# Reshaping a nanobody interface against the HicA toxin

The target is the HicA toxin of a Fibrobacter toxin-antitoxin system.

Target sequence: MFYFSKNREINDFCNELVNSHLWEYSRRGKHISIKRTIKETTLNLTVPTTPSDPDAALRFRNKYRRLIRQYLIDNNIISA

Starting nanobody, numbered sequentially: QVQLVETGGGLVQAGGSLRLSCATSGFDIKNFIMGWYRQAPGKERELVASITRHGRADYADSVKGRFTISRDNAKNTISLEMNSLKPDDTAVYYCNIILGPGMSLDNWGQGTQVTVSS

Predicted complex (target, then binder):
Amino acid sequence: MFYFSKNREINDFCNELVNSHLWEYSRRGKHISIKRTIKETTLNLTVPTTPSDPDAALRFRNKYRRLIRQYLIDNNIISA
Amino acid sequence: QVQLVETGGGLVQAGGSLRLSCATSGFDIKNFIMGWYRQAPGKERELVASITRHGRADYADSVKGRFTISRDNAKNTISLEMNSLKPDDTAVYYCNIILGPGMSLDNWGQGTQVTVSS
Repeated sequence: MFYFSKNREINDFCNELVNSHLWEYSRRGKHISIKRTIKETTLNLTVPTTPSDPDAALRFRNKYRRLIRQYLIDNNIISA
Repeated sequence: QVQLVETGGGLVQAGGSLRLSCATSGFDIKNFIMGWYRQAPGKERELVASITRHGRADYADSVKGRFTISRDNAKNTISLEMNSLKPDDTAVYYCNIILGPGMSLDNWGQGTQVTVSS
């Protein structure tokens, strides 16, 4: 289990992704990210570590969904 | 483009068994976590089983010990073996990609109906 964020929902979401062995924890200085490599593509999403607003978890999950959706479109798995 | 085709459903008496199959195309399942979902009338679709790329399976408490998910990456298929079926298992069953916690593709197959009579 890794520390990603003060926000419990974001932290649990990221740990579920890493525990599935599809995503990796990554840290560069103060910046914590989740990363995933599929073939030649590396997906990267910076995790908000100390968000203060009530919608932070929803916004993070939406950023994640948009990142995945774009990958699926770019690889012709789904249509735009 | 993704296609998901579920088969193997039917009418079975309580205590019986069924084996569902999901034929996929448009992507390689080997790169993804796959899952089986079910939806009973008037209820929301729920995840019942998932399987990681390396074969680790997880199950909803309601089906643990009775259902077995498996994958065949070479055939691009996943399966659900259902034993000791109960009337509460009656639902339309669907497969999909698991993209994250509570996240799947918006694309769904027609599903396969499982009906368990008492």

All structures and binding effects described here are computed predictions rather than experimental measurements.

## CDR3 and the neighbouring loops

The first trial makes D106S in the binder's CDR3, where Asp106 only grazes target Arg65. The variant is expected to be a weaker binder. Ser106 has no lasting contact, binder Met103 leaves target Arg65, and binder Gln1 loses its backbone hydrogen bond with target Asn76. The aspartate may have attracted the arginine even without close contact.

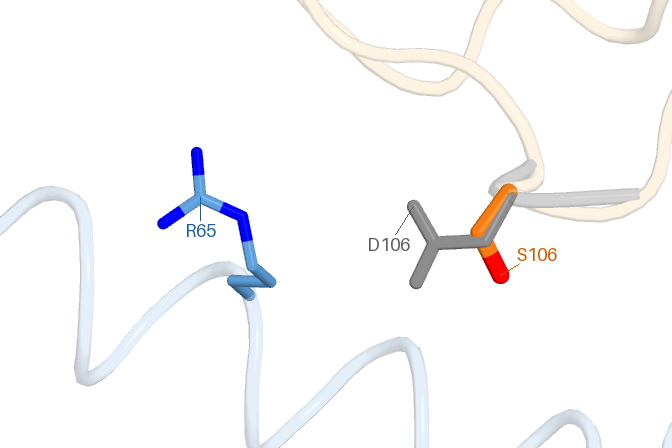
D106S beside target Arg65, with the old side chain gray, the new one orange and the target blue. In every panel, a dashed line is a polar contact in that particular model; the text follows the consensus of the predictions, so the two can differ.

P101I replaces a CDR3 proline resting against target Phe13, Glu16 and Leu17. A much weaker binder is expected. No reliable complex emerges; perhaps a branched, wholly nonpolar side chain fits poorly beside the glutamate.

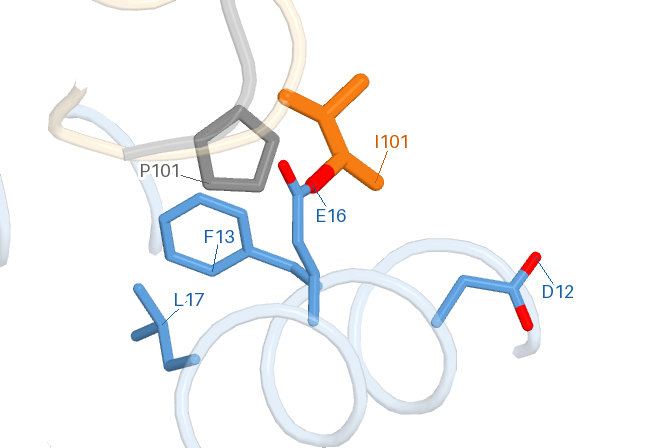
P101I with target Asp12, Phe13, Glu16 and Leu17.

In H54Y+G100A, the CDR2 histidine lies against target His21, while the CDR3 glycine skims target Leu17 and Tyr64. This design is expected to be a stronger binder and becomes the parent sequence. Tyr54 keeps the histidine contact, and Ala100 meets target Phe13 and Tyr64. Its methyl group may fill a small gap, although either substitution could be responsible.

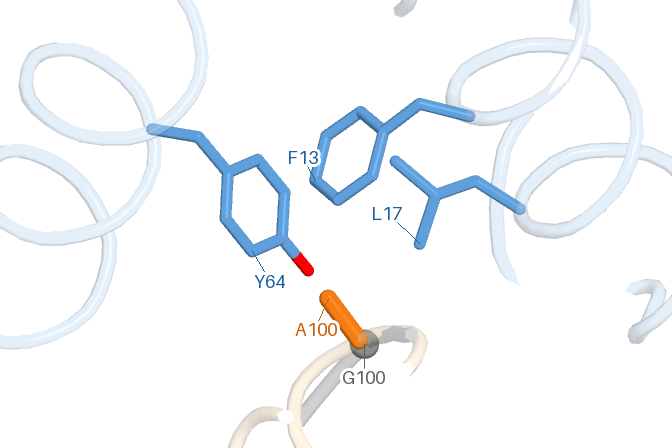
G100A among target Phe13, Leu17 and Tyr64.

N31R+L99S alters CDR1 and CDR3. Binder Asn31 touches target Ile38, and Leu99 touches target Ile68 and Leu72; their backbones hydrogen-bond to target Arg36 and Tyr64, respectively. The result is expected to be a much weaker binder. Its placement is uncertain, plausibly because small, polar serine cannot cover the hydrophobic helix surface, though the new arginine may also interfere.

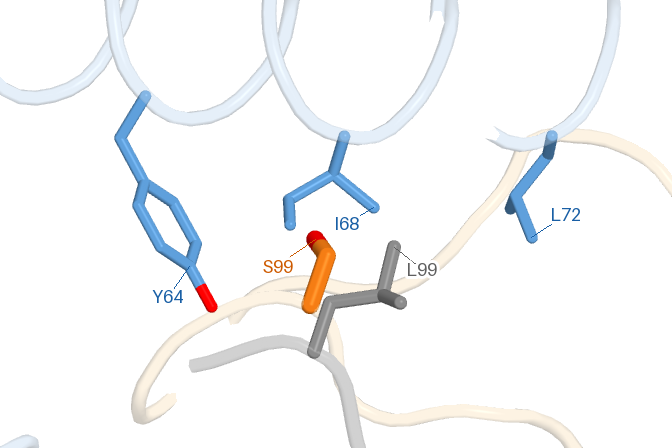
L99S facing target Tyr64, Ile68 and Leu72.

Next comes Y54F+P101S. Binder Tyr54 leans on target His21, while Pro101 contacts target Phe13 and Glu16 and hydrogen-bonds through its backbone to target Arg61. The pair is expected to give a weaker binder. Phe54 retains its contact, and Ser101 keeps the backbone bond but trades packing for a hydrogen bond to target Glu16. That may be a poor exchange, or the tyrosine hydroxyl may matter.

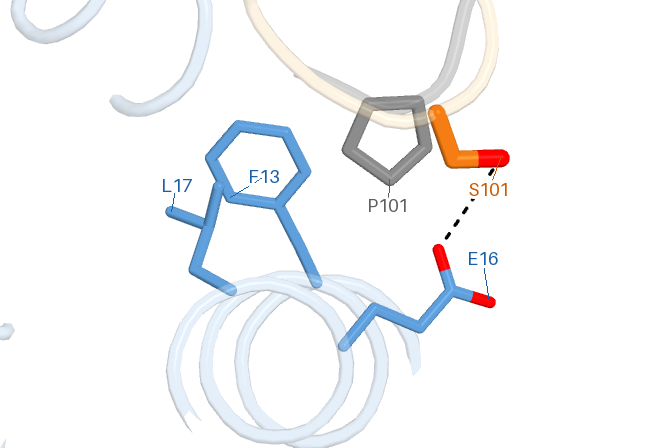
P101S near target Phe13, Glu16 and Leu17.

R53Y+M103I changes a CDR2 arginine on target Leu22 and a CDR3 methionine on target Tyr64 and Arg65. This variant is expected to be a much weaker binder. Yet both replacements keep those partners, and Ile103 adds target Phe13, so the contacts do not explain the drop.

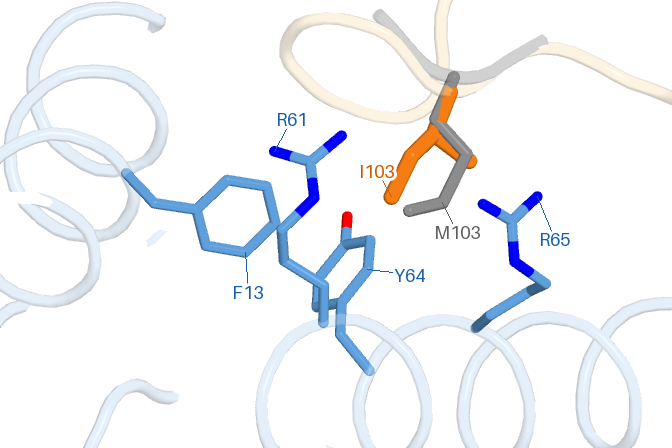
M103I with target Phe13, Arg61, Tyr64 and Arg65.

## Around target His21 and Leu22

Y54G removes the binder ring that lies against target His21. A weaker binder is the expected result. Gly54 makes no stable contact, although binder Arg53 gains a hydrogen bond to that histidine's backbone. Because this substitution stands alone, it suggests that ring packing is worth more here than the new bond.

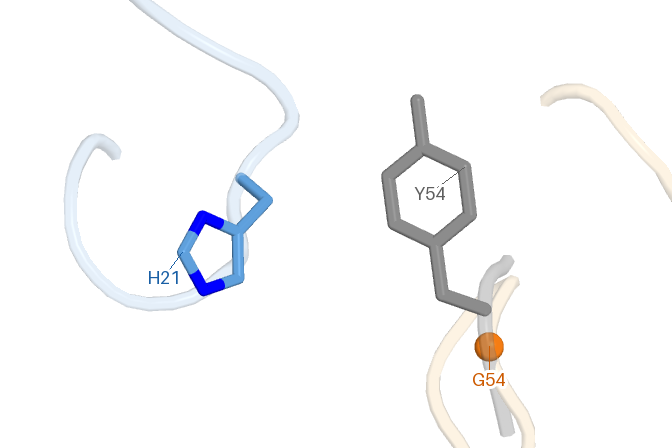
Y54G beside target His21.

N31D+I33V edits CDR1, where Asn31 engages target Arg36 and Ile38, and Ile33 touches target Ser20 and Leu22. Expected to be a stronger binder, this design becomes the parent sequence. Asp31 keeps the old contacts and, like binder Asp28, forms a salt bridge with target Lys39. Val33 stays on target Leu22 while binder Thr52 takes up target Ser20. Better charge pairing is a plausible cause, but neither substitution is tested alone.

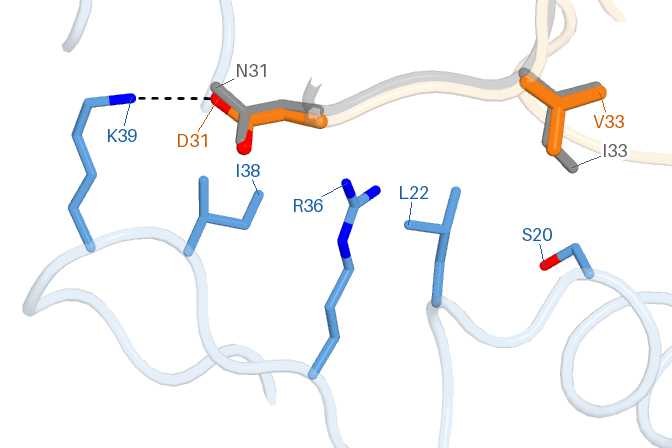
N31D+I33V with target Ser20, Leu22, Arg36, Ile38 and Lys39.

## Along the target helices

P101R returns to the binder proline on target Phe13 and Glu16. The variant is expected to be a comparable binder, and the parent sequence stays. Arg101 forms a salt bridge with target Glu16, while binder Thr52, Leu99 and Ala100 lose some packing. Charge attraction, which isoleucine and serine cannot offer, may offset those losses.

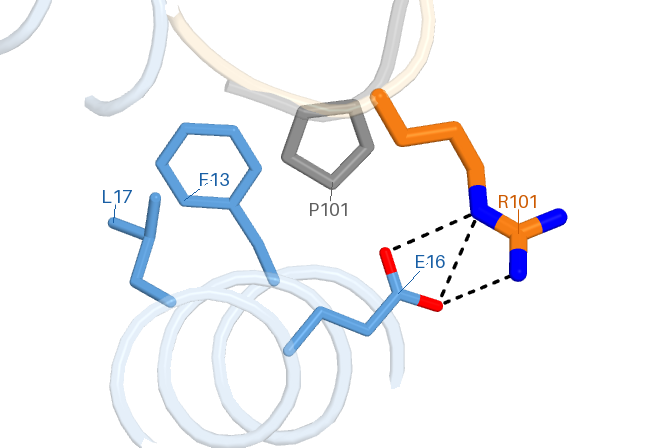
P101R against target Phe13, Glu16 and Leu17.

F32L+Y54F changes binder Phe32, which sits on target Leu72, and Tyr54, on target His21. The design is expected to be a much weaker binder, with no dependable bound arrangement. Phe54 held its contact in an earlier trial, so suspicion falls on losing the ring at position 32, without proof.

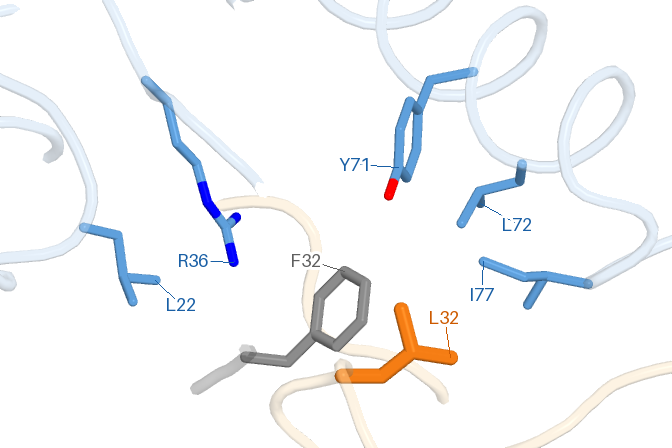
F32L amid target Leu22, Arg36, Tyr71, Leu72 and Ile77.

Y54G+L99S shrinks the binder tyrosine beside target His21 and the leucine against target Ile68 and Leu72. A much weaker binder is expected, and its position on the target is unresolved. Y54G alone costs less in an earlier parent sequence, which suggests that losing the leucine adds to the damage.

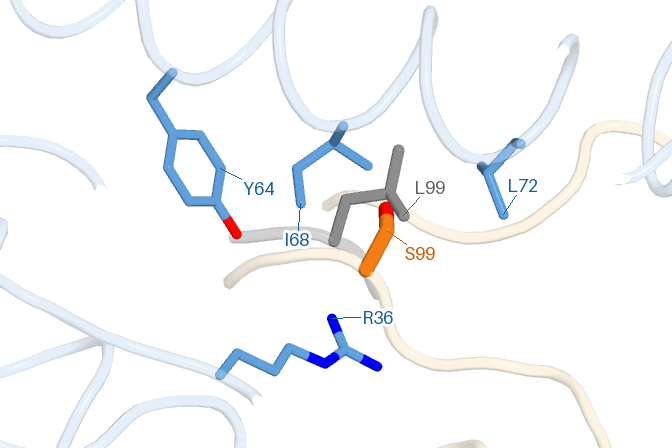
L99S with target Arg36, Tyr64, Ile68 and Leu72.

V33Q+L99W enlarges that same leucine, along with binder Val33, which touches target Leu22. This too is expected to be a much weaker binder. No trustworthy complex is predicted. Tryptophan may be too bulky for the helix surface, or polar glutamine may suit its nonpolar neighbour poorly.

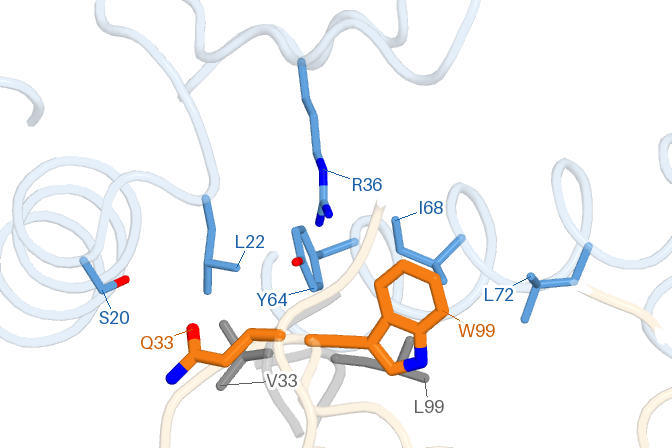
V33Q+L99W with target Ser20, Leu22, Arg36, Tyr64, Ile68 and Leu72.

## Around target Lys39 and across the loops

In K30E+V33I, binder Lys30 sits near the similarly charged target Lys39, and Val33 rests on target Leu22. The variant is expected to be about as strong a binder as the parent sequence and is not kept. Glu30 only brushes the target lysine, Ile33 keeps the leucine contact, and binder Thr52 leaves target Ser20. Reduced repulsion and lost packing may cancel.

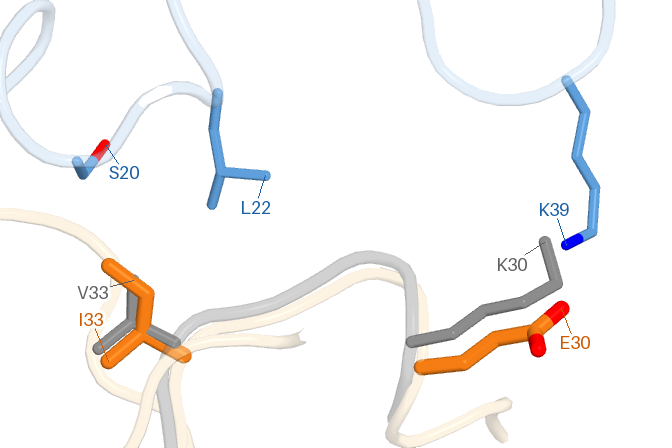
K30E+V33I near target Ser20, Leu22 and Lys39.

K30D+A100Y changes the same binder lysine and the alanine tucked against target Phe13 and Tyr64. The expectation is a much weaker binder. Asp30 scarcely reaches target Leu22, Tyr100 retains only target Phe13, and binder Leu99 and Pro101 both lose packing. The large ring probably crowds a space that suits alanine, though the aspartate may contribute.

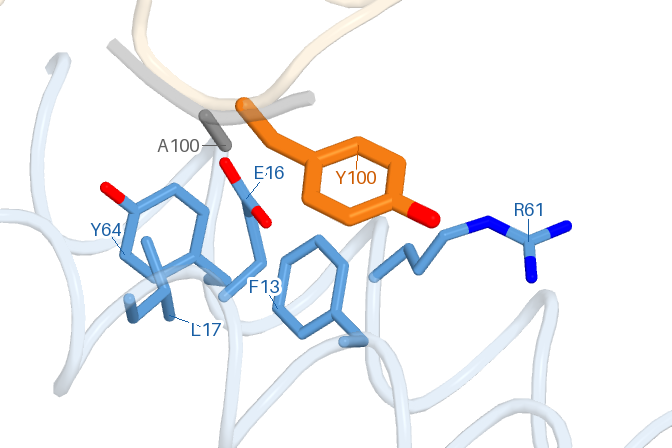
A100Y among target Phe13, Glu16, Leu17, Arg61 and Tyr64.

F27Y+D28I replaces CDR1 residues that pack against target Ile77 and form a salt bridge with target Lys39, respectively. This design is expected to be a much weaker binder. The nanobody shifts and the partners swap: Tyr27 meets the lysine and Ile28 the isoleucine. Binder Asp31 also loses its salt bridge, and Gln1 its backbone bond. New packing elsewhere apparently cannot repay these polar losses.

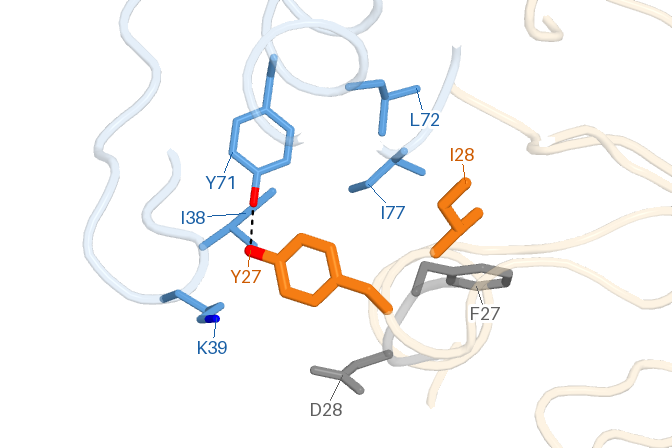
F27Y+D28I with target Ile38, Lys39, Tyr71, Leu72 and Ile77.

R56I+S104P changes a CDR2 arginine that hydrogen-bonds to the backbone of target Asn19 and a CDR3 serine with no persistent contact. The result is expected to be a stronger binder and becomes the parent sequence. Ile56 lightly touches target His21, which binder Arg53 now packs against, while Pro104 remains free of the target. Closer CDR2 packing or a stiffer CDR3 could help, but the contacts do not settle which.

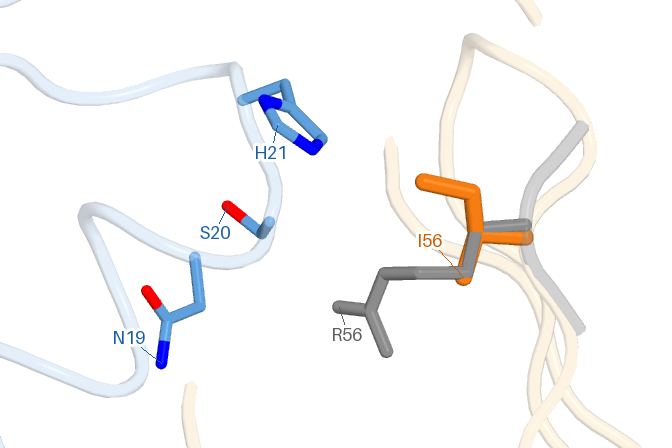
R56I beside target Asn19, Ser20 and His21.

F27V trims the binder side chain resting on target Ile77. A similarly strong binder is expected, so the parent sequence is retained. Val27 preserves the contact, suggesting that a smaller nonpolar group suffices. Target Lys39 loses both its salt bridge with binder Asp31 and its proximity to binder Lys30, possibly offsetting effects.

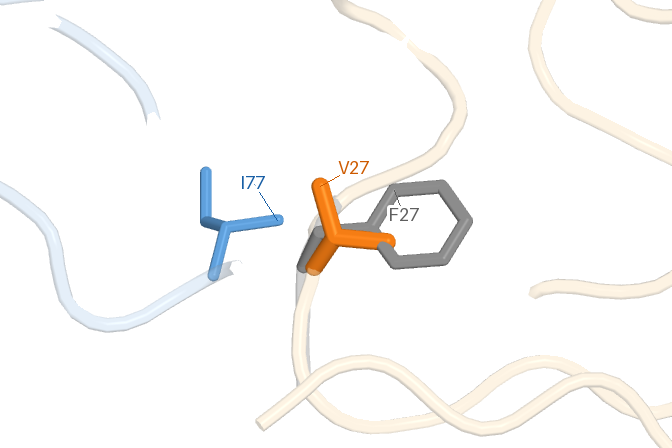
F27V against target Ile77.

K30F replaces the binder lysine near target Lys39 with an uncharged ring. The variant is expected to be a stronger binder and is carried forward. Phe30 only grazes target Leu22, and binder Arg53 moves near the like-charged target Arg36. Relief of lysine repulsion may help, but the acidic replacements bring no gain in their paired trials, so that explanation is tentative.

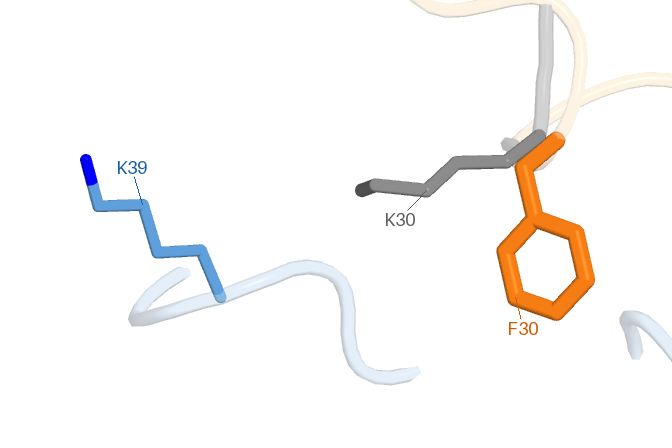
K30F near target Lys39.

## The whole interface

The best design carries K30F+N31D+I33V+H54Y+R56I+G100A+S104P and is expected to be a much stronger binder than the starting nanobody, with a confidently modelled interface.

Final sequence: QVQLVETGGGLVQAGGSLRLSCATSGFDIFDFVMGWYRQAPGKERELVASITRYGIADYADSVKGRFTISRDNAKNTISLEMNSLKPDDTAVYYCNIILAPGMPLDNWGQGTQVTVSS

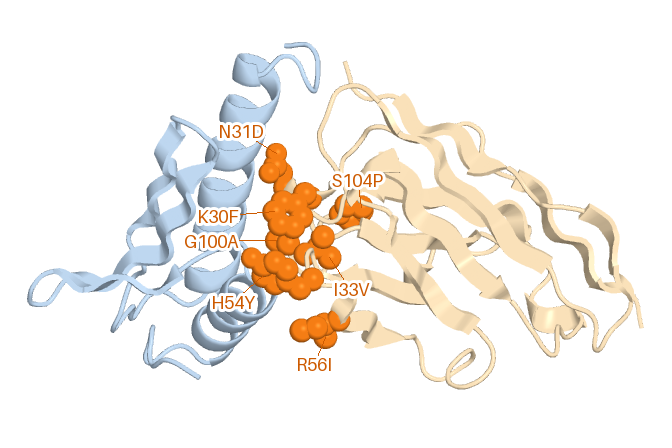
The final complex, with the target pale blue, the binder pale orange and side chains that differ from the start as orange spheres.

The predictions favor a closely fitted, mostly nonpolar CDR3: Leu99 on target Ile68 and Leu72, a small Ala100 against target Phe13 and Tyr64, and Met103 along target Tyr64 and Arg65. Binder position 101 accepts proline, or arginine paired with target Glu16. In CDR2, the favored design places Tyr54 and Ile56 against target His21.

In CDR1, the predictions favor aromatic Phe32 on target Leu72 and Ile77, nonpolar side chains at 27 and 33, and phenylalanine over lysine at 30. Aspartates at 28 and 31 appear to suit the nearby positive charge, although their salt bridges are absent from the final model. Binder Gln1 and Val2 add backbone hydrogen bonds with target Asn76 and Ile77.

The clearest things to avoid are isoleucine at binder position 101 and glycine at 54. Paired substitutions also argue, less directly, against serine or tryptophan at 99, a bulky ring at 100 and leucine at 32, and against the combinations R53Y+M103I and F27Y+D28I.